Designing a nanobody against RusA

A tryptophan on a helix, with several small alanines nearby, is the most distinctive residue of this site on the target, the crossover junction endodeoxyribonuclease RusA from Alphaproteobacteria. Every structure and outcome here is a model's prediction, not an experimental finding.

Target sequence: MIQLPWPSSELSGHQSGRWRHKAPIVAKHRAWAKAAAMAAGASEFRGAGDIRVIVTFYPPNRRGDRVNFPNRMKPYFDGIADALKVNDSRFLPSYHFAEPVAGGKVVVVIG

Starting nanobody: EVQLVESGGGVVQPGGSLRLSCAASGFTIGYYTMSWVRQAPGKGPEWVSWILPFTTVTFYADSVKGRFTISRDNSKNTLYLQMNSLRPEDTALYYCATDDPDDGDYLSSSQGTLVTVSS

Numbering runs sequentially along each chain and follows no antibody scheme. The tryptophan is target W32, and binder T33, L52 and F59 initially lie against it. Each candidate edits the working design, meaning the best binder so far, and is compared with it.

1. How does L52M affect binding to the target? Unfavourably: predicted binding suffers. Binder L52 rests against target W32, and methionine keeps that contact while also reaching target P5. The contacts do not explain the loss, though a flexible chain may cost more to hold still than branched leucine. L52 stays.

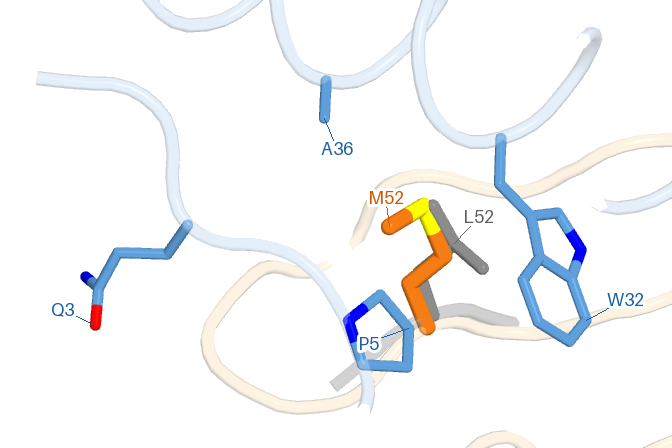
L52M, with the old side chain gray, the new one orange, and target Q3, P5, W32 and A36 blue. Only one of the repeated predictions is pictured each time, with dashes for its possible hydrogen bonds; the text counts only contacts that most of the models share.

2. Is P101A beneficial, detrimental or neutral? Beneficial, by prediction. Binder P101 lies against target W6 and hydrogen-bonds through its backbone to target S9. Alanine has no lasting contact, but neighbouring binder D102 gains a hydrogen bond to the S9 backbone. Removing the proline ring may let the loop settle more comfortably. P101A enters the working design.

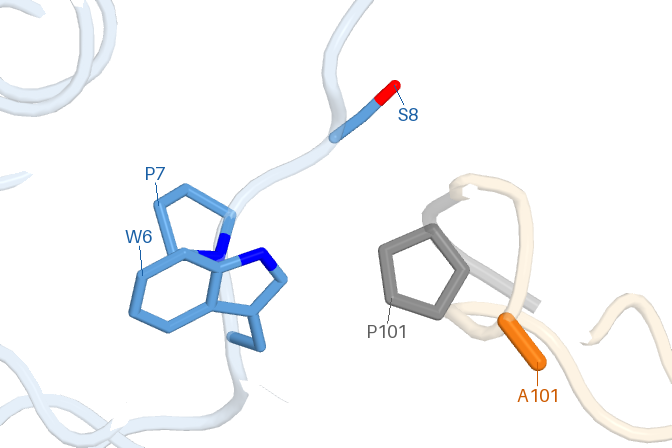
P101A beside target W6, P7 and S8.

3. Would Y32N/T33I be preferred over the working design? No, the working design is predicted to bind far better. Binder Y32 meets target G103, and binder T33 meets target W32, whereas the candidate cannot be placed reliably. Losing the aromatic ring or crowding the tryptophan could be responsible, but the edits are not separated.

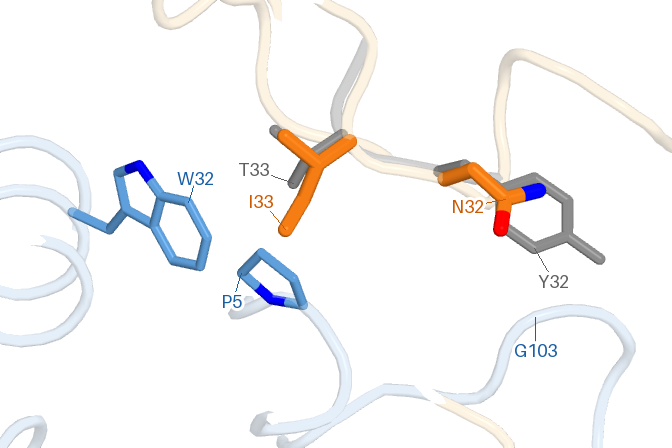
Y32N/T33I with target P5, W32 and G103.

4. Is binding diminished by L52M now that the binder carries A101? Yes, greatly diminished in the model. Leucine's contact with target W32 gives way to an uncertain binding arrangement. This single edit has now lost in both backgrounds, which suggests that leucine's shape matters as well as its hydrophobicity.

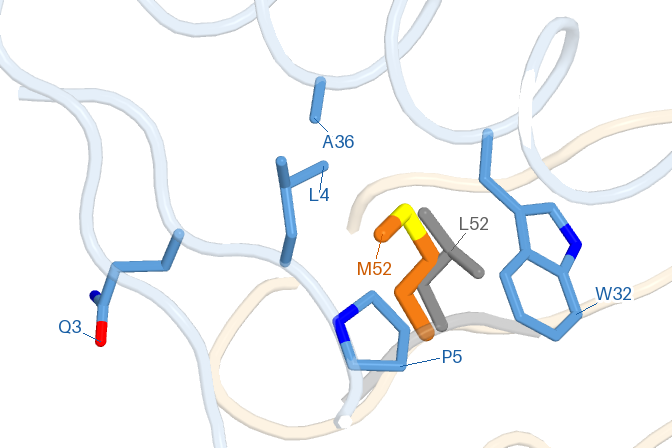
L52M among target Q3, L4, P5, W32 and A36.

5. Is F54M positive, negative or null for affinity? Most likely negative, with a large predicted loss. Binder F54 covers Q3, L4 and K105 on the target's strands, and no dependable placement emerges with methionine. A broad, rigid ring probably spans this patch better than a thin chain can.

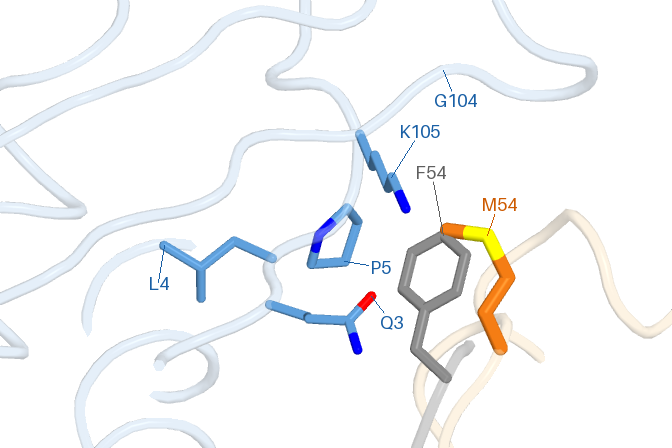
F54M near target Q3, L4, P5 and K105.

6. What does W50V/D103W do to binding? It weakens predicted binding. Binder W50 lies against target K28 and W32, while the smaller valine only grazes W32. Binder D103 trades a hydrogen bond to target W6 and a salt bridge with target R72 for tryptophan packing against target P60. Either the lost bulk or the lost polar pairing could account for the result.

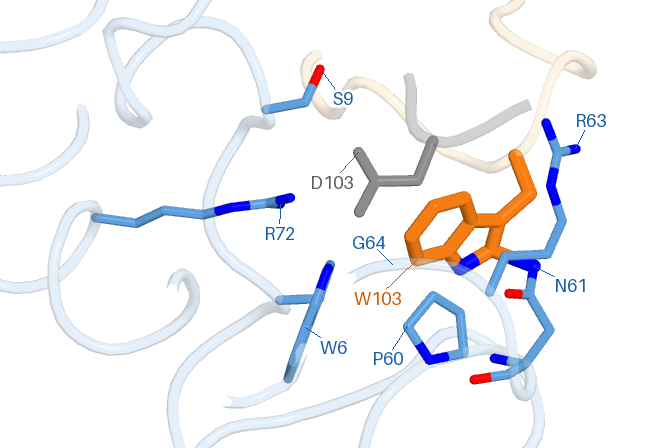
D103W with target W6, S9, P60 and R72.

7. Which word fits T33W/W50Y/D99Y: beneficial, detrimental or neutral? Detrimental, by a wide predicted margin. In the working design, binder T33 and W50 touch target W32, while binder W50 and D99 engage target K28, the latter by a salt bridge. The candidate has no trustworthy placement. Added bulk and the missing charge are both plausible causes.

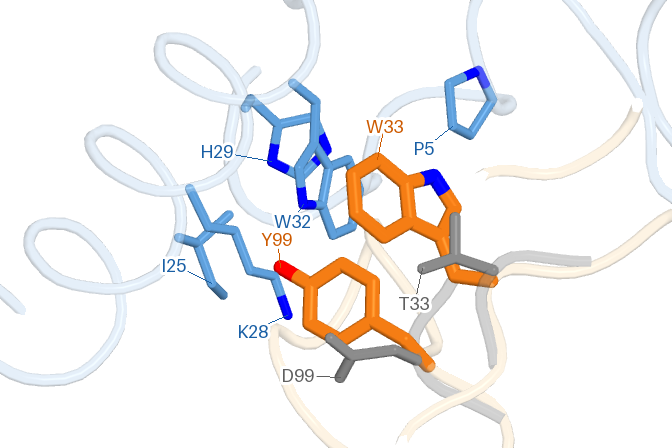
T33W and D99Y, laid onto the earlier design's pose, near target I25, K28, H29 and W32.

8. Would L52D/D103S engage the target better than the working design? No, it is expected to bind far worse. The edits put a charge where leucine meets target W32 and remove the carboxylate that pairs with target W6 and R72. Burying aspartate against an aromatic ring is probably costly, but the modelled complex is too uncertain to confirm this.

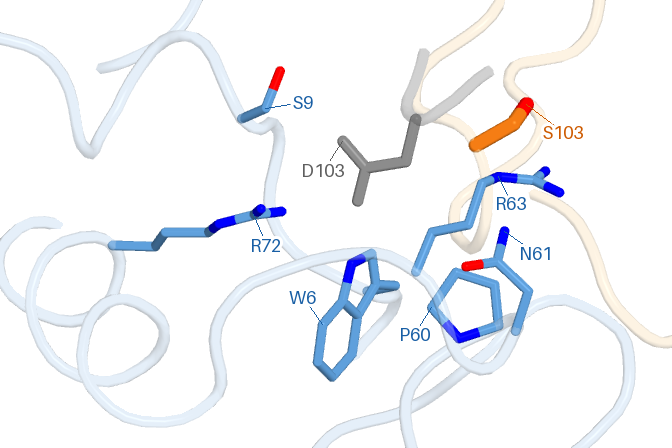
D103S, overlaid on the earlier design's pose, with target W6, S9 and R72.

9. Does P53F/F59L diminish binding? Yes, predicted binding falls sharply. Binder P53 touches target P5, and phenylalanine extends to target Q3, L4 and K105. Binder L59 keeps the old ring's partners, target A31, W32 and A35. The nanobody shifts, however: its V57 gains target A36, its F54 loses Q3 and K105, and its D103 loses the salt bridge to target R72. The new ring may be displacing F54, although F59L could also contribute.

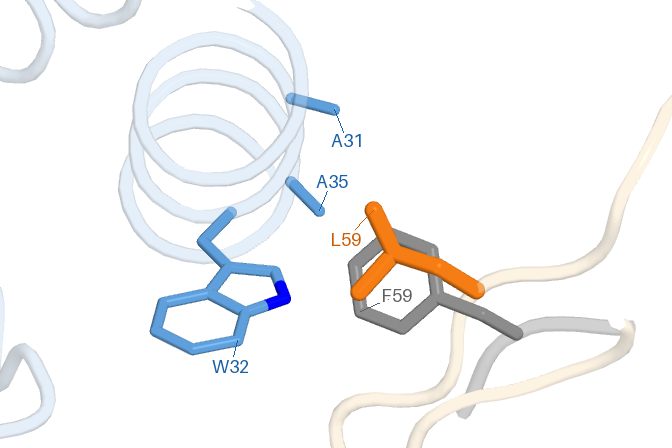
F59L beside target A31, W32 and A35.

10. How does W50V/V57E/D100F rate for affinity: positive, negative or null? Strongly negative, the model suggests. Beforehand, binder W50 contacts target K28 and W32, binder V57 sits against target A35, and binder D100 just brushes target P5. Afterwards, no clear docking arrangement emerges. Glutamate seems a poor partner for an alanine surface, but its share of the loss is unknown.

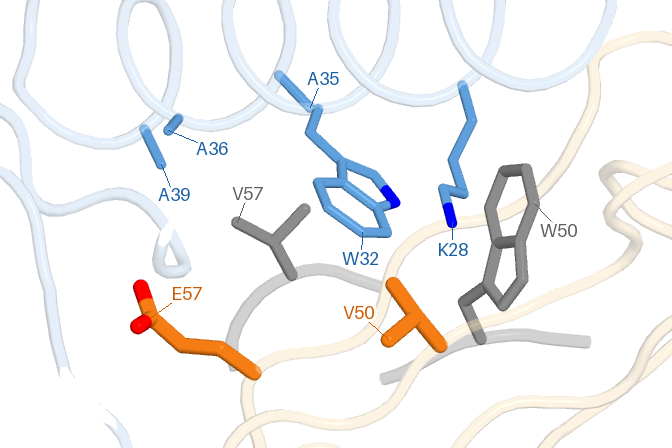
W50V and V57E with target K28, W32, A35 and A36.

11. What is the effect of V57R/F59M/D103I on binding? Very unfavourable: computed binding suffers heavily. Binder V57 and F59 together cover target A31, W32 and A35, and binder D103 bonds to target W6 and R72. The replacements' contacts cannot be established. A long, charged arginine and the loss of a flat ring may both suit the nonpolar helix face badly.

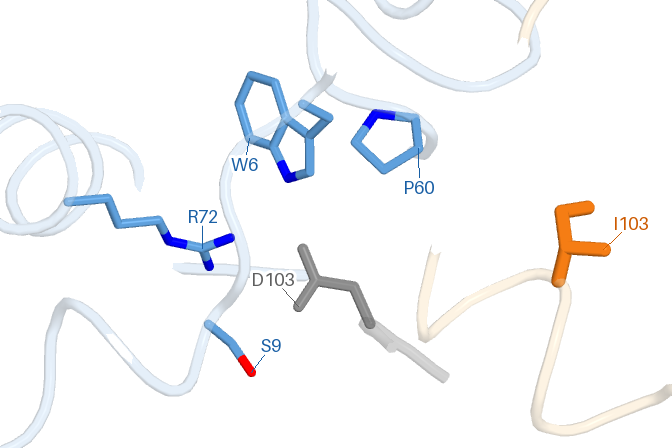
D103I, superimposed on the earlier design's pose, near target W6, S9, P60 and R72.

12. Should Y32L/F59Y/D102H be called beneficial, detrimental or neutral? Detrimental, as modelled. Binder position 32 lets go of target G103, and position 59 leaves target A31, W32 and A35. Binder D102 hydrogen-bonds to target S8 and S9, whereas histidine only skims S9, though it removes a like charge near target E10. The binder moves, bringing its W47, W50 and L52 against target K28, A31 and A36 respectively, while W50 leaves K28. These gains apparently do not repay the losses.

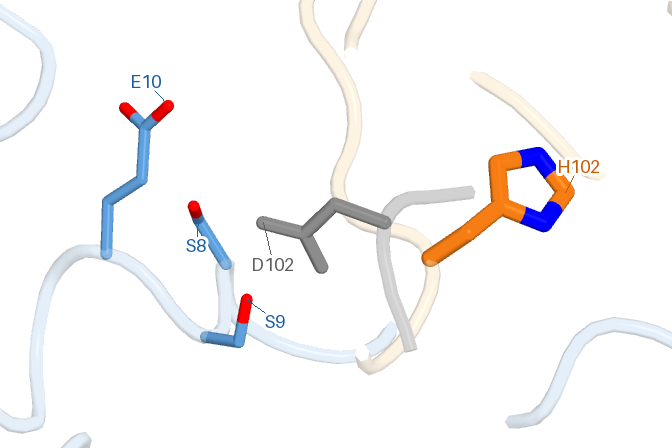
D102H beside target S8, S9 and E10.

13. Is F54Y/V57H/D103T preferable to the working design? No, its predicted binding is much poorer. The edits alter the ring on target Q3, L4 and K105, the valine on target A35, and the aspartate bonded to target W6 and R72. The model finds no convincing way to seat this candidate. Extra polarity at the hydrophobic contacts is one possible reason.

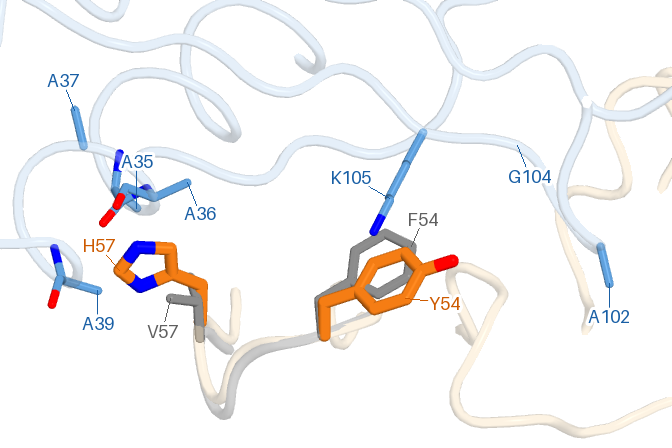
F54Y and V57H, laid onto the earlier design's pose, with target A35, A36, A39 and K105.

14. Is binding diminished by Y31L/T33V? No, it is predicted to be enhanced. Binder L31 keeps tyrosine's contact with target A102. Binder V33 keeps threonine's contact with target W32 and adds target P5, while binder D103 loses its salt bridge to target R72. Valine swaps a hydroxyl for a methyl at nearly the same size, which plausibly suits these nonpolar rings, though neither edit is tested alone. Both are carried forward.

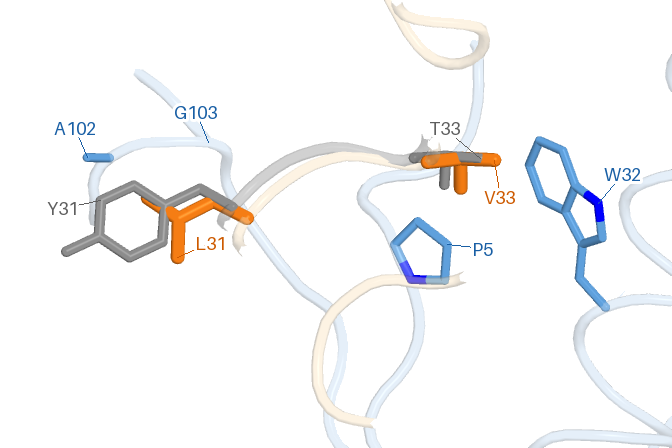
Y31L/T33V with target P5, W32, A102 and G103.

15. For affinity, is W50L/L52M/D102Q positive, negative or null? Null, most likely, as the prediction hardly changes. The binder shifts: L50 retains target W32 but not K28, and M52 adds target P5 to its W32 contact. Binder Q102 touches P5 in place of aspartate's contact with target S8 and hydrogen bonding to target S9. Gains and losses may cancel, and the working design stands.

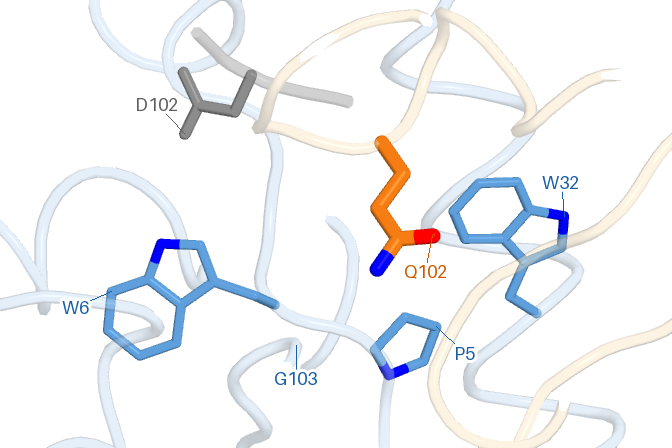
D102Q, with the old binder laid onto the new pose, near target P5, W6, W32 and G103.

16. How does L52M/T56D affect binding? Unfavourably, with a large predicted drop. Binder M52 again touches target P5 as well as W32, and binder position 56 has no persistent partner as either threonine or aspartate. The direction matches L52M alone, but the contacts leave the size of the drop unexplained.

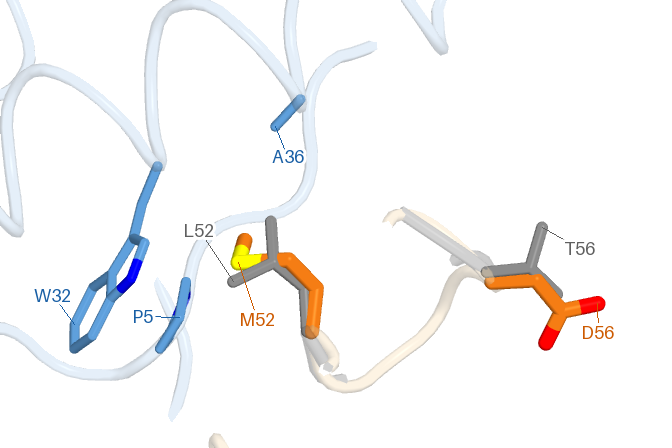
L52M/T56D with target P5, W32 and A36.

17. Is W50L/L52M beneficial, detrimental or neutral? Detrimental, the model predicts. Both binder positions still meet target W32, with position 50 losing target K28 and position 52 gaining target P5. Candidate 15 differs only by also carrying D102Q and holds level, so glutamine appears to help in this background.

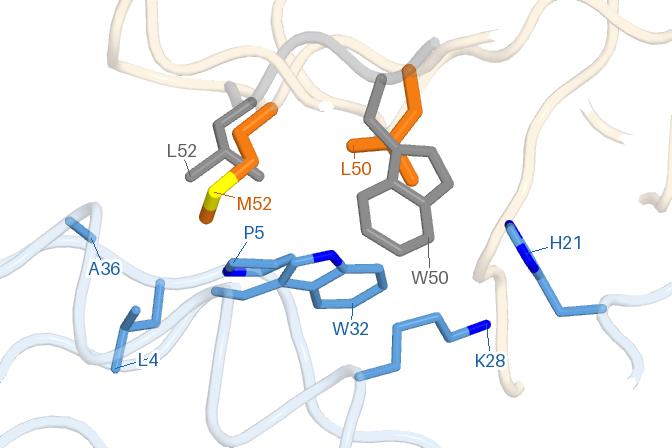
W50L/L52M among target P5, K28, W32 and A36.

18. Would W50L/D102Q/D103T be preferred over the working design? Yes, it is predicted to bind better. Binder L50 keeps target W32 and releases K28. Binder Q102 leaves aspartate's partners, target S8 and S9, to hydrogen-bond with the backbone of target W6 and lie against W32. Binder position 103 has no stable contact before or after. Glutamine's longer, neutral side chain may suit this spot, though the gain belongs to the edits jointly. All are kept.

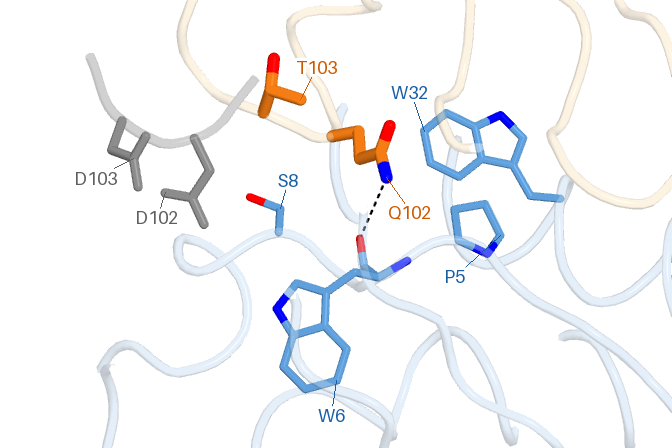
D102Q and D103T, with the old binder laid onto the new pose, near target P5, W6, S8 and W32.

The best design overall is candidate 18, which carries Y31L/T33V/W50L/P101A/D102Q/D103T. It is predicted to bind far better than the starting nanobody, and its interface is modelled with confidence.

Final nanobody: EVQLVESGGGVVQPGGSLRLSCAASGFTIGLYVMSWVRQAPGKGPEWVSLILPFTTVTFYADSVKGRFTISRDNSKNTLYLQMNSLRPEDTALYYCATDDAQTGDYLSSSQGTLVTVSS

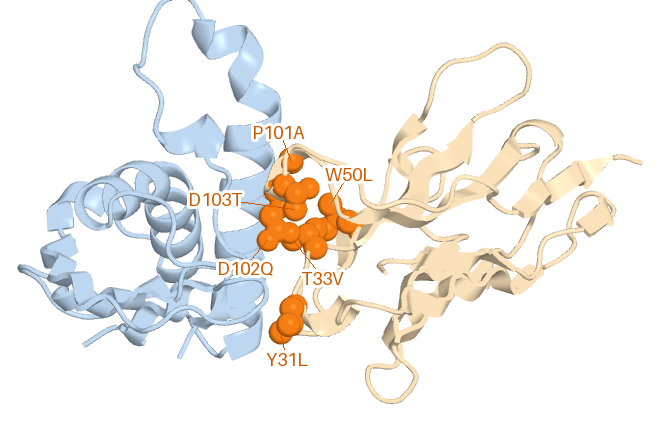
The whole final complex, with the target pale blue, the binder pale orange and the side chains that differ from the start as orange spheres.

The predictions favour a binder that surrounds target W32 with compact, mostly nonpolar side chains: V33, L50, L52 and A101, joined by Q102, which also hydrogen-bonds to the target's W6 backbone. They favour phenylalanine at binder position 54 for target Q3, L4 and K105, and at 59 for the helix face, with binder V57 beside it on target A35. Binder P53 rests on target P5, binder L31 and Y32 meet target A102 and G103, and acidic binder D99 pairs with target K28. Most of these preferences rest on combined edits, so they are tentative individually.

The clearest things to avoid are methionine at binder position 52 or 54 and proline at 101. With less certainty, the predictions also disfavour bulk at binder positions 33 and 53, and charged or polar side chains at 52 and 57. Extra contacts alone do not ensure better predicted binding, and the fit of each side chain to this largely nonpolar surface seems to matter more.